A lysine on a loop, with a histidine and an aspartate on a nearby helix, marks the site that this antibody Fv faces on a DUF4224 domain-containing protein from Kingella negevensis. All structures and binding changes here are computed predictions, with no measurement to confirm them.

Target sequence: MQTDTFLNRAELHDLTGYKNPSKQREVLKQQGIPFYINARGYPIVCREQLISNKKQPAPKPPTWQPKIHA

Starting antibody: VH: EVQLVESGGGLVQPGGSLRLSCAASGFTFSSYDMSWVRQAPGKGLEWVSLIRDSGSITYYADSVKGRFTISRDNSKNTLYLQMNSLRAEDTAVYYCARAGDDPFDDVLAVWGQGTLVTVSS VL: DIQMTQSPSSLSASVGDRVTITCQASQDIGYELNWYQQKPGKAPKLLIYDATTLQTGVPSRFSGSGSGTDFTFTISSLQPEDIATYYCQQDDSWPWTFGQGTKVEIK

Computed backbone of the complex, before any changes:
């Protein structure tokens, strides 16, 4: 089982209790968990930030293609 | 062909126990989250429980918390629902449902045919 | 718990009619809404997820729209095989909840 650098959607749902990205961002801010925001507004959480007791700089945002909403 | 086949339904008295099984085939079972959804006769759908693909994280509807336990055996491609302290209001058809592909892990993309549980004196 | 309210509870329409069903969430759920079809005596079938995305193999006459608390499901041209009960369902928050269903019949 490989561990990705960023949490997937299910892991974010389990961590924050929500799938709605605005609610996810609110929970992450309240818990002090650093995150990037992708073009669709979804939080991007680095797995390393969660498992370290040492403060780390926020990970650089990944390069990706934005999805188009219909 | 993706298939989900539920079994283990039947008639049980209030306070009794029953274990449902859902046999999965045609896909890599260990890669998908699984849910139970029930439907009382003539009524709408009610989500009951979900288990993540690893089996380590579970969620329950409030109406069944503490009485029902979802589990899975990835080596046997089987999902289970242990139902204890059954009540008349648990009478329903119980559907096994598979999540969608990543990133849509939380939708109920594939459904079994259902198995009937009747809780009655 | 997030309550999902569908309107109408039932409807009758002619073949070829446009059919519209609405679903209202008791809180903002973003786009985290799915639509299911259940034909009499059958298991439910996923039609639409994330409010607007058609599941693979679903005819294009089905569509979904909306976000936040107000969602719409549309059948652009009703067919005889579309006789079913339709359910909306939110997957934003635990527990997941369904609307009460909308029964669609042919006149």
């Amino acid at each position: 089982m490989q561990t990705d650098t960023f949490l997937n959607r299910a892991e974010l749902h389990d961590l924050t209790g929500y799938k709605n990205p605005s609610k996810q961002r609110e929970v992450l801010k309240q818990q002090g968990i650093p995150f990037y925001i992708n073009a669709r507004g979804y939080p991007i959480v680095c797995r390393e930030q969660l498992i370290s007791n040492k403060k780390q700089p926020a990970p650089k945002p990944p390069t990706w293609q934005p999805k188009i909403h219909a | 062909e993706v298939q989900l086949v539920e079994s283990g339904g039947g008639l049980v008295q209030p306070g009794g126990s029953l274990r449902l099984s859902c046999a999965a085939s045609g896909f890599t079972f260990s890669s998908y989250d699984m849910s139970w959804v029930r439907q009382a006769p003539g009524k709408g759908l009610e989500w009951v429980s979900l288990i993540r693909d690893s089996g380590s994280i579970t969620y329950y509807a409030d109406s069944v918390k503490g009485r029902f336990t979802i589990s899975r055996d990835n080596s046997k491609n089987t999902l289970y629902l242990q139902m204890n302290s059954l009540r008349a209001e648990d009478t329903a058809v119980y559907y096994c449902a598979r999540a969608g592909d990543d990133p849509f892990d939380d939708v109920l993309a594939v459904w079994g045919q259902g198995t009937l549980v009747t809780v009655s004196s | 718990d997030i309550q999902m309210t569908q309107s109408p509870s039932s409807l009758s329409a002619s073949v070829g009619d446009r059919v519209t069903i609405t679903c209202q969430a008791s809180q903002d759920i973003g786009y985290e809404l799915n639509w299911y079809q259940q034909k009499p005596g059958k298991a439910p079938k996923l039609l639409i997820y994330d409010a607007t995305t058609l599941q693979t193999g679903v005819p294009s006459r089905f569509s979904g729209s909306g976000s936040g608390t107000d969602f719409t499901f549309t059948i652009s041209s009703l067919q005889p095989e579309d006789i079913a009960t339709y359910y909306c369902q939110q997957d934003d928050s635990w527990p997941w909840t369904f609307g009460q269903g909308t029964k669609v019949e042919i006149k």

Numbering is sequential along each chain, and antibody residues are marked VH or VL. Initially, target Lys19 forms salt bridges with VL Glu32 and VL Asp91. VL Asp92 hydrogen-bonds to target His13 and the backbone of Lys19 and Asn20, and pairs with target Lys23. VH Arg52, Ile57 and Tyr59 surround target Asp14. Each round mutates the parent, the best design so far.

## Round 1

What do VL Asp50Leu and VL Asp91Tyr do? They are predicted to be very harmful. VL Asp50 only grazes target Lys19, but VL Asp91 packs against it and pairs with its charge. The variant has no reliable pose, so the reason is an inference: a bulky, neutral tyrosine cannot replace that salt bridge.

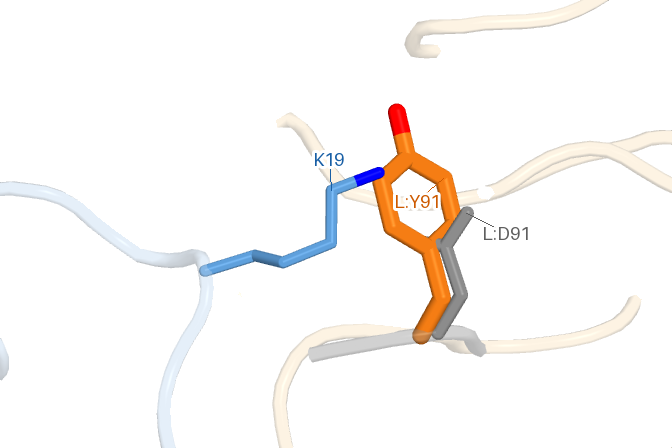
VL Asp91Tyr beside target Lys19, overlaid on the parent's pose, with the old side chain gray, the new one orange and the target blue. In every panel, a dashed line is a polar contact in that particular model; the description keeps to bonds found in a majority of the models.

## Round 2

How does VL Asp91Ser fare alongside VH Asp105Tyr? The pair is inferior by the score, and its placement is uncertain. VH Asp105 has no lasting target contact, so the likelier cause is that serine lacks the charge to pair with target Lys19.

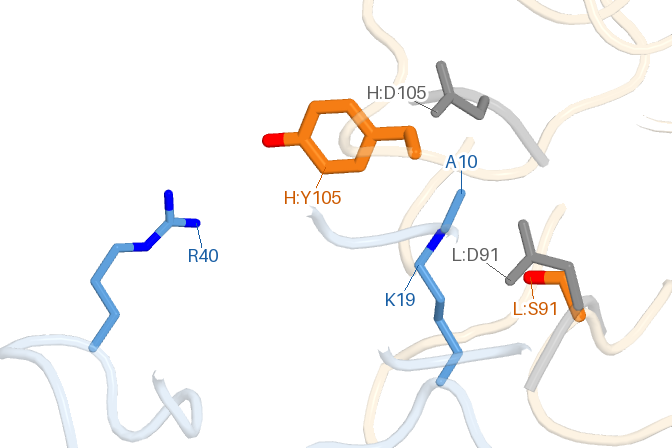
VL Asp91Ser and VH Asp105Tyr with target Ala10, Lys19 and Arg40.

## Round 3

What follows from VH Arg52Ile, VL Asp91Glu and VL Asp92Glu? The result is far inferior by the score and cannot be placed reliably. Isoleucine cannot keep VH Arg52's salt bridge to target Asp14. The glutamates preserve charge, but their extra length may upset the close bonding around target Lys19.

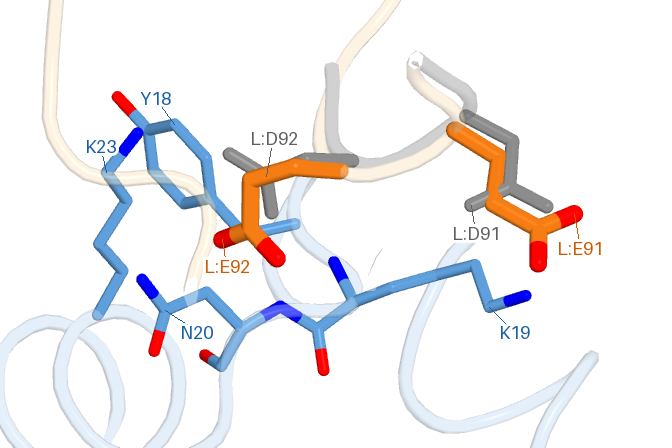
VL Asp92Glu and Asp91Glu on the parent's pose, with target Tyr18, Lys19, Asn20 and Lys23.

## Round 4

What about VH Asp106Glu with VL Trp96Tyr? This is predicted to be helpful, and both mutations enter the parent. VH Glu106 keeps the hydrogen bond to target His13 and now rests against it too, plausibly through its longer reach. VL residue 96 only brushes that histidine before and after, while VH Arg52 gains a hydrogen bond to the backbone of target Ala10. Neither mutation can take sole credit.

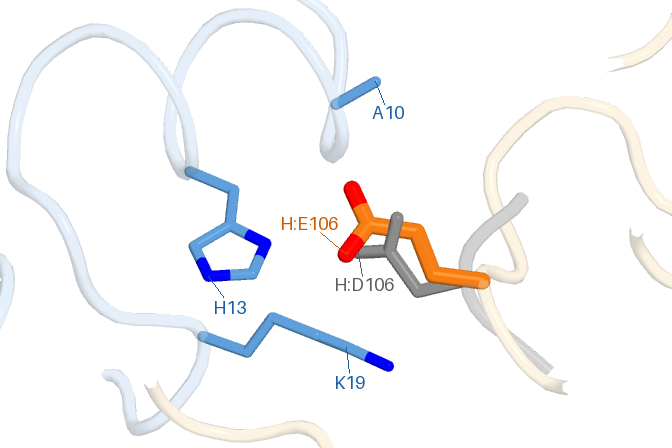
VH Asp106Glu with target Ala10, His13 and Lys19.

## Round 5

How do VH Tyr59Phe, VH Phe104Leu and VL Gly30Asn compare with the parent? By the score they are far inferior, with no dependable pose. Phenylalanine lacks the hydroxyl through which VH Tyr59 bonds to target Asp14. Leucine may also weaken VH Phe104's packing against target Arg9, while VL Gly30 has only a glancing contact with target Asn20 to lose.

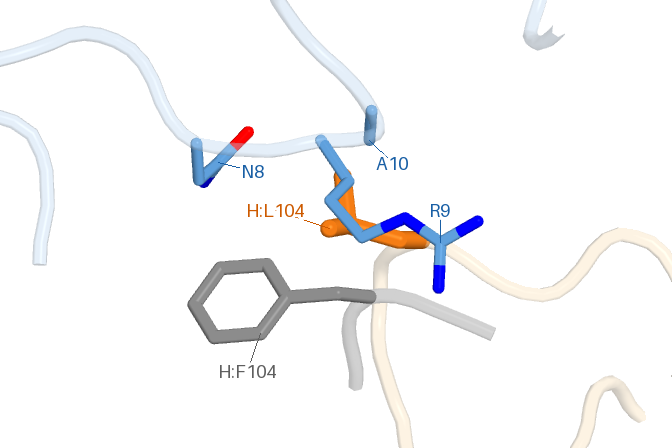
VH Phe104Leu on the parent's pose, with target Asn8, Arg9 and Ala10.

## Round 6

What comes of VH Asp102Arg, VL Gly30Tyr and VL Ser93Ala? The trio is superior by the score and is carried forward. Where glycine hardly reaches target Asn20, VL Tyr30 lies against target Asn20, Pro21 and Tyr42. VL Ala93 meets target Tyr18 as serine does, and VH Arg102 just reaches target Asn8.

Elsewhere, VH Glu106 replaces VL Asp91 in packing against target Lys19, VH Asp105 meets target Ala10, and VL Asp28 adds a hydrogen bond to target Asn20. The new ring's broad surface is a plausible contributor, though it is not tested alone.

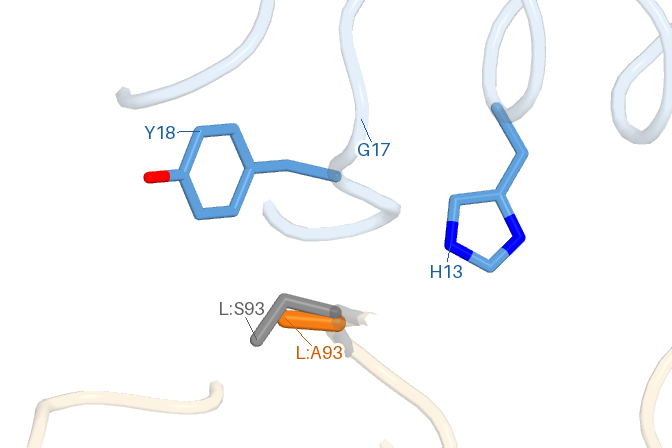
VL Ser93Ala with target His13, Gly17 and Tyr18.

## Round 7

What is the effect of VH Arg52Leu plus VL Tyr30Asn? It is predicted to be very harmful. No clear binding arrangement emerges, but leucine cannot form arginine's bonds to target Asp14 and Ala10, and asparagine probably covers less of target Asn20, Pro21 and Tyr42 than tyrosine does.

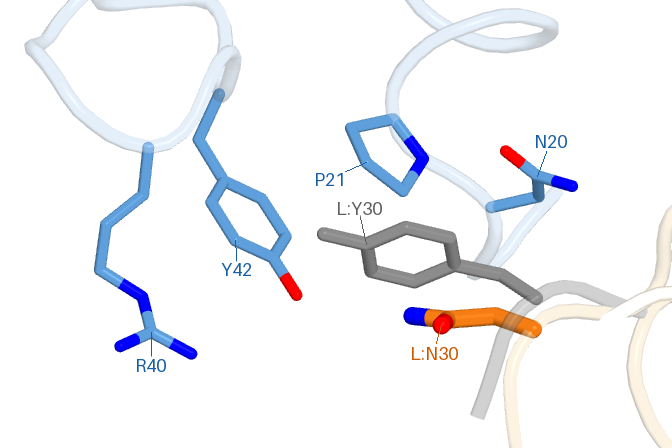
VL Tyr30Asn with target Asn20, Pro21, Arg40 and Tyr42.

## Round 8

Where do VH Asp53Ser and VH Glu106Asp lead? They are predicted to be helpful, giving a new parent. Restored to aspartate, VH residue 106 trades its hydrogen bond to target His13 and its packing for a salt bridge with target Lys19. VH residue 53 has no persistent contact in either form.

VH Phe104 now packs against target Asn8 and VL Asp92 against target Asn20, while the recently gained contacts of VH Arg52, VH Asp105 and VL Asp28 disappear. VH Arg102 approaches the similarly charged target Arg9. The new salt bridge may outweigh these costs, but the serine could also matter indirectly.

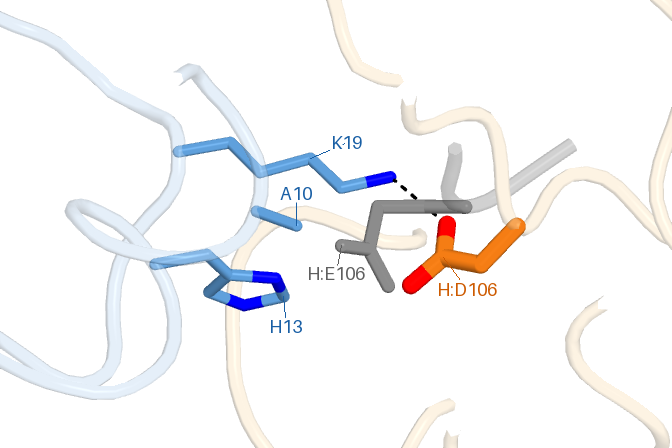
VH Glu106Asp with target Ala10, His13 and Lys19.

## Round 9

How does the design respond to VH Ile57Glu and VL Ala93Gly? It becomes far inferior by the score, and its pose is unresolved. VH Ile57 lies against target Asp14, which a glutamate would probably repel. Glycine removes the methyl group that VL Ala93 offers target Tyr18.

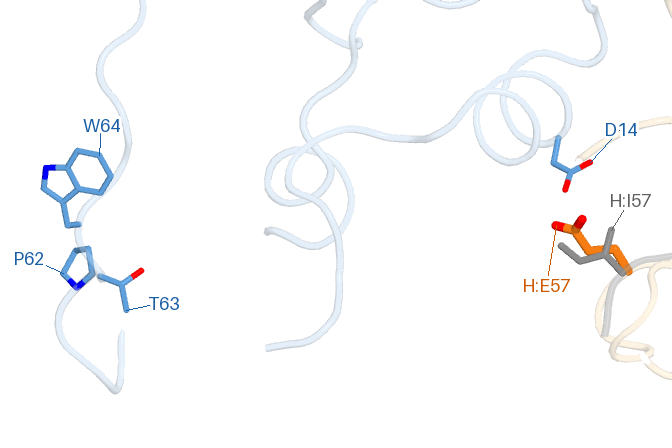
VH Ile57Glu with target Asp14, Pro62, Thr63 and Trp64.

## Round 10

What happens with VL Tyr30Val, Asp50Asn and Asp92Thr? Together they are predicted to be very harmful, leaving no trustworthy pose. Threonine cannot keep VL Asp92's salt bridge to target Lys23 and may disturb its hydrogen bonds. Valine offers target Asn20 and Pro21 less surface than tyrosine, while VL Asp50 has no stable contact at stake.

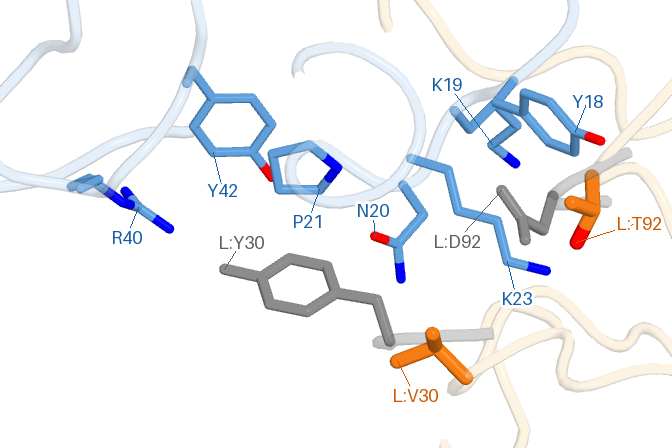
VL Asp92Thr and Tyr30Val with target residues including Lys19, Asn20, Pro21 and Lys23.

## Round 11

And VH Ile57Thr, VH Arg102Trp and VL Trp94Leu? This set is far inferior by the score. Its geometry is uncertain, but smaller side chains at VH 57 and VL 94 may lose packing against target Asp14 and His13, respectively. The new tryptophan removes a positive charge near target Arg9, yet its bulk may fit poorly.

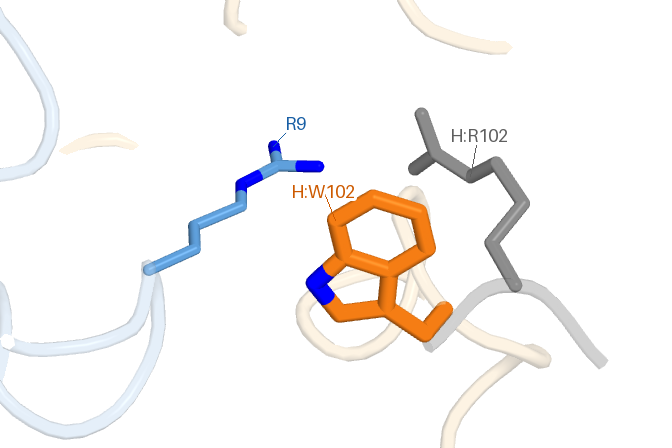
VH Arg102Trp on the parent's pose, beside target Arg9.

## Round 12

What do VH Arg102His and VL Asp50Gly bring? They are predicted to be harmful. Histidine ends the close approach of like charges at target Arg9 and makes no regular contact, and VL residue 50 makes none before or after. The contacts do not explain this result.

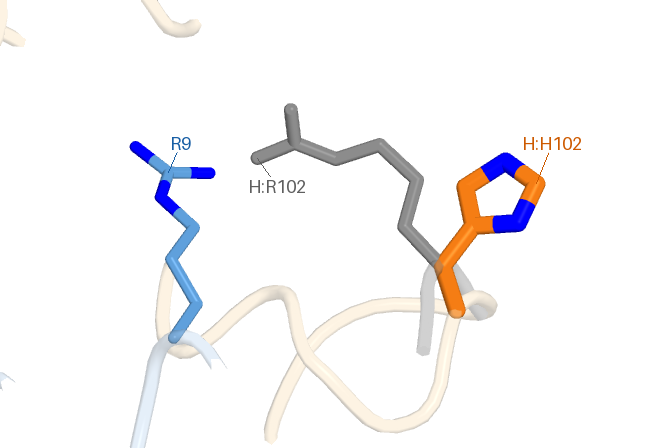
VH Arg102His beside target Arg9.

## Round 13

How do VH Tyr59Phe, VL Tyr30Arg and VL Asp92Asn turn out? The score marks them far inferior, and no firm pose is found. Phenylalanine cannot hydrogen-bond to target Asp14, and asparagine lacks the charge for target Lys23. Arginine replaces the ring against target Asn20 and Pro21 with a positive charge that nearby target lysines may repel.

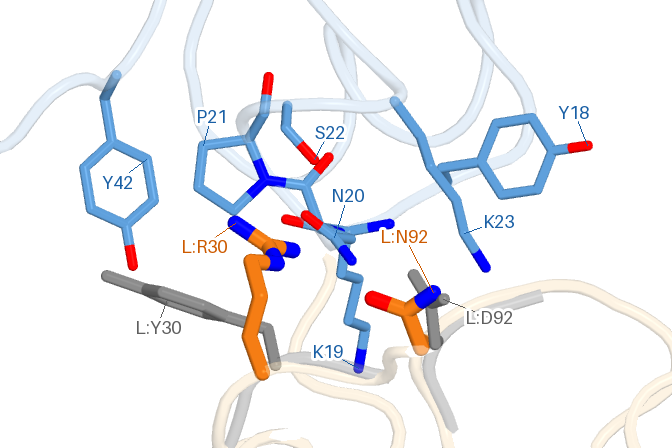
VL Asp92Asn and Tyr30Arg on the parent's pose, with target residues including Lys19, Asn20, Pro21 and Lys23.

## Round 14

What results from VH Arg52Gly, VL Ile29Val and VL Asp91Tyr? The combination is predicted to be very harmful and has no settled placement. Removing the salt bridges from VH Arg52 to target Asp14 and from VL Asp91 to target Lys19 probably matters more than trimming VL Ile29, which only skims target Asn20.

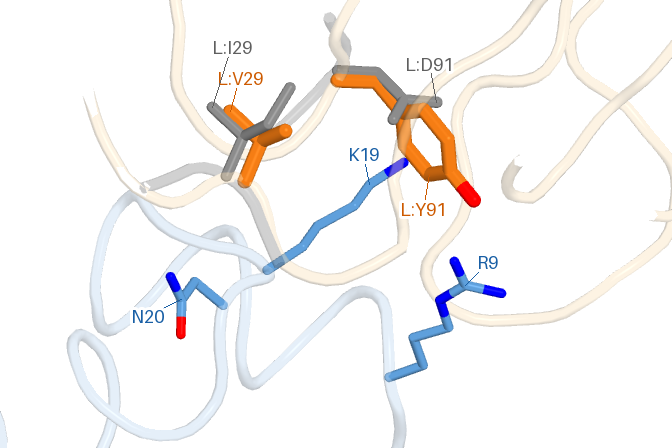
VL Asp91Tyr and Ile29Val on the parent's pose, with target Arg9, Lys19 and Asn20.

## Round 15

What does VH Tyr59Phe do with VL Asp91Pro? The variant is far inferior by the score, its pose in doubt. Proline cannot form the salt bridge to target Lys19 and may distort the VL backbone that also bonds to it. The hydroxyl serving target Asp14 is again absent.

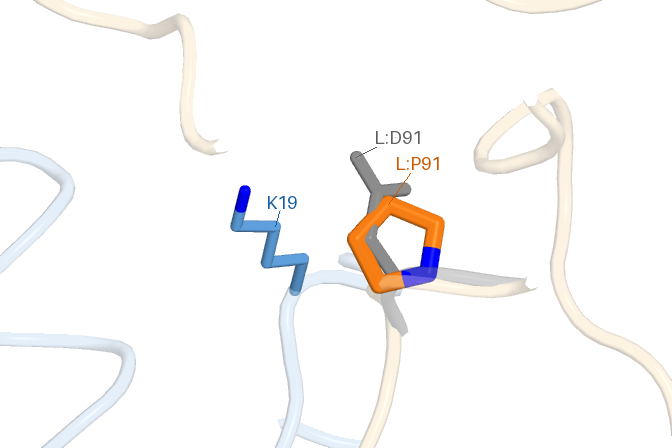
VL Asp91Pro beside target Lys19.

## The resulting design

The Round 8 parent is the best overall, far superior to the start by the score, with a confidently predicted interface. It carries VH Asp53Ser and Asp102Arg, plus VL Gly30Tyr, Ser93Ala and Trp96Tyr.

Final sequence: VH: EVQLVESGGGLVQPGGSLRLSCAASGFTFSSYDMSWVRQAPGKGLEWVSLIRSSGSITYYADSVKGRFTISRDNSKNTLYLQMNSLRAEDTAVYYCARAGDRPFDDVLAVWGQGTLVTVSS VL: DIQMTQSPSSLSASVGDRVTITCQASQDIYYELNWYQQKPGKAPKLLIYDATTLQTGVPSRFSGSGSGTDFTFTISSLQPEDIATYYCQQDDAWPYTFGQGTKVEIK

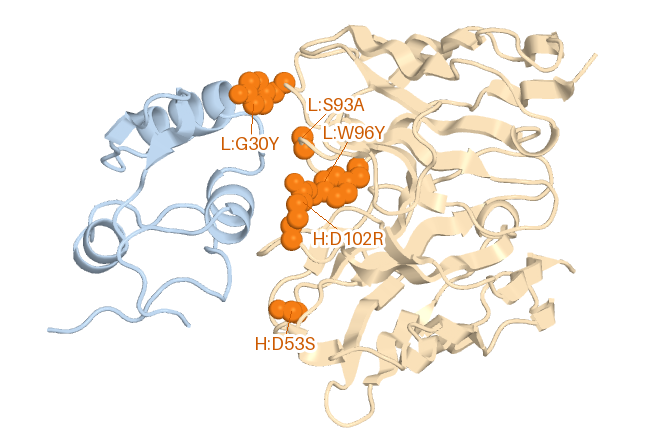
The final complex, with the target pale blue, the antibody pale orange and side chains that differ from the start as orange spheres.

## What the target wants

Because every round combines mutations, preferences at single positions are inferences. The predictions favor short acidic side chains around target Lys19 and Lys23: VL Asp91, VL Asp92 and, in the final setting, VH Asp106. At target Asp14 they favor a positive charge from VH Arg52, a hydroxyl from VH Tyr59 and nonpolar packing from VH Ile57. They also favor aromatic rings at VL 30, against target Asn20 and Pro21, and at VL 94 and 96, against target His13, with a small alanine at VL 93 beside target Tyr18.

The predictions argue against neutralizing or lengthening VL Asp91 and Asp92, stripping target Asp14 of its partners or putting an acid beside it, and giving up the rings at VL 30 and 94.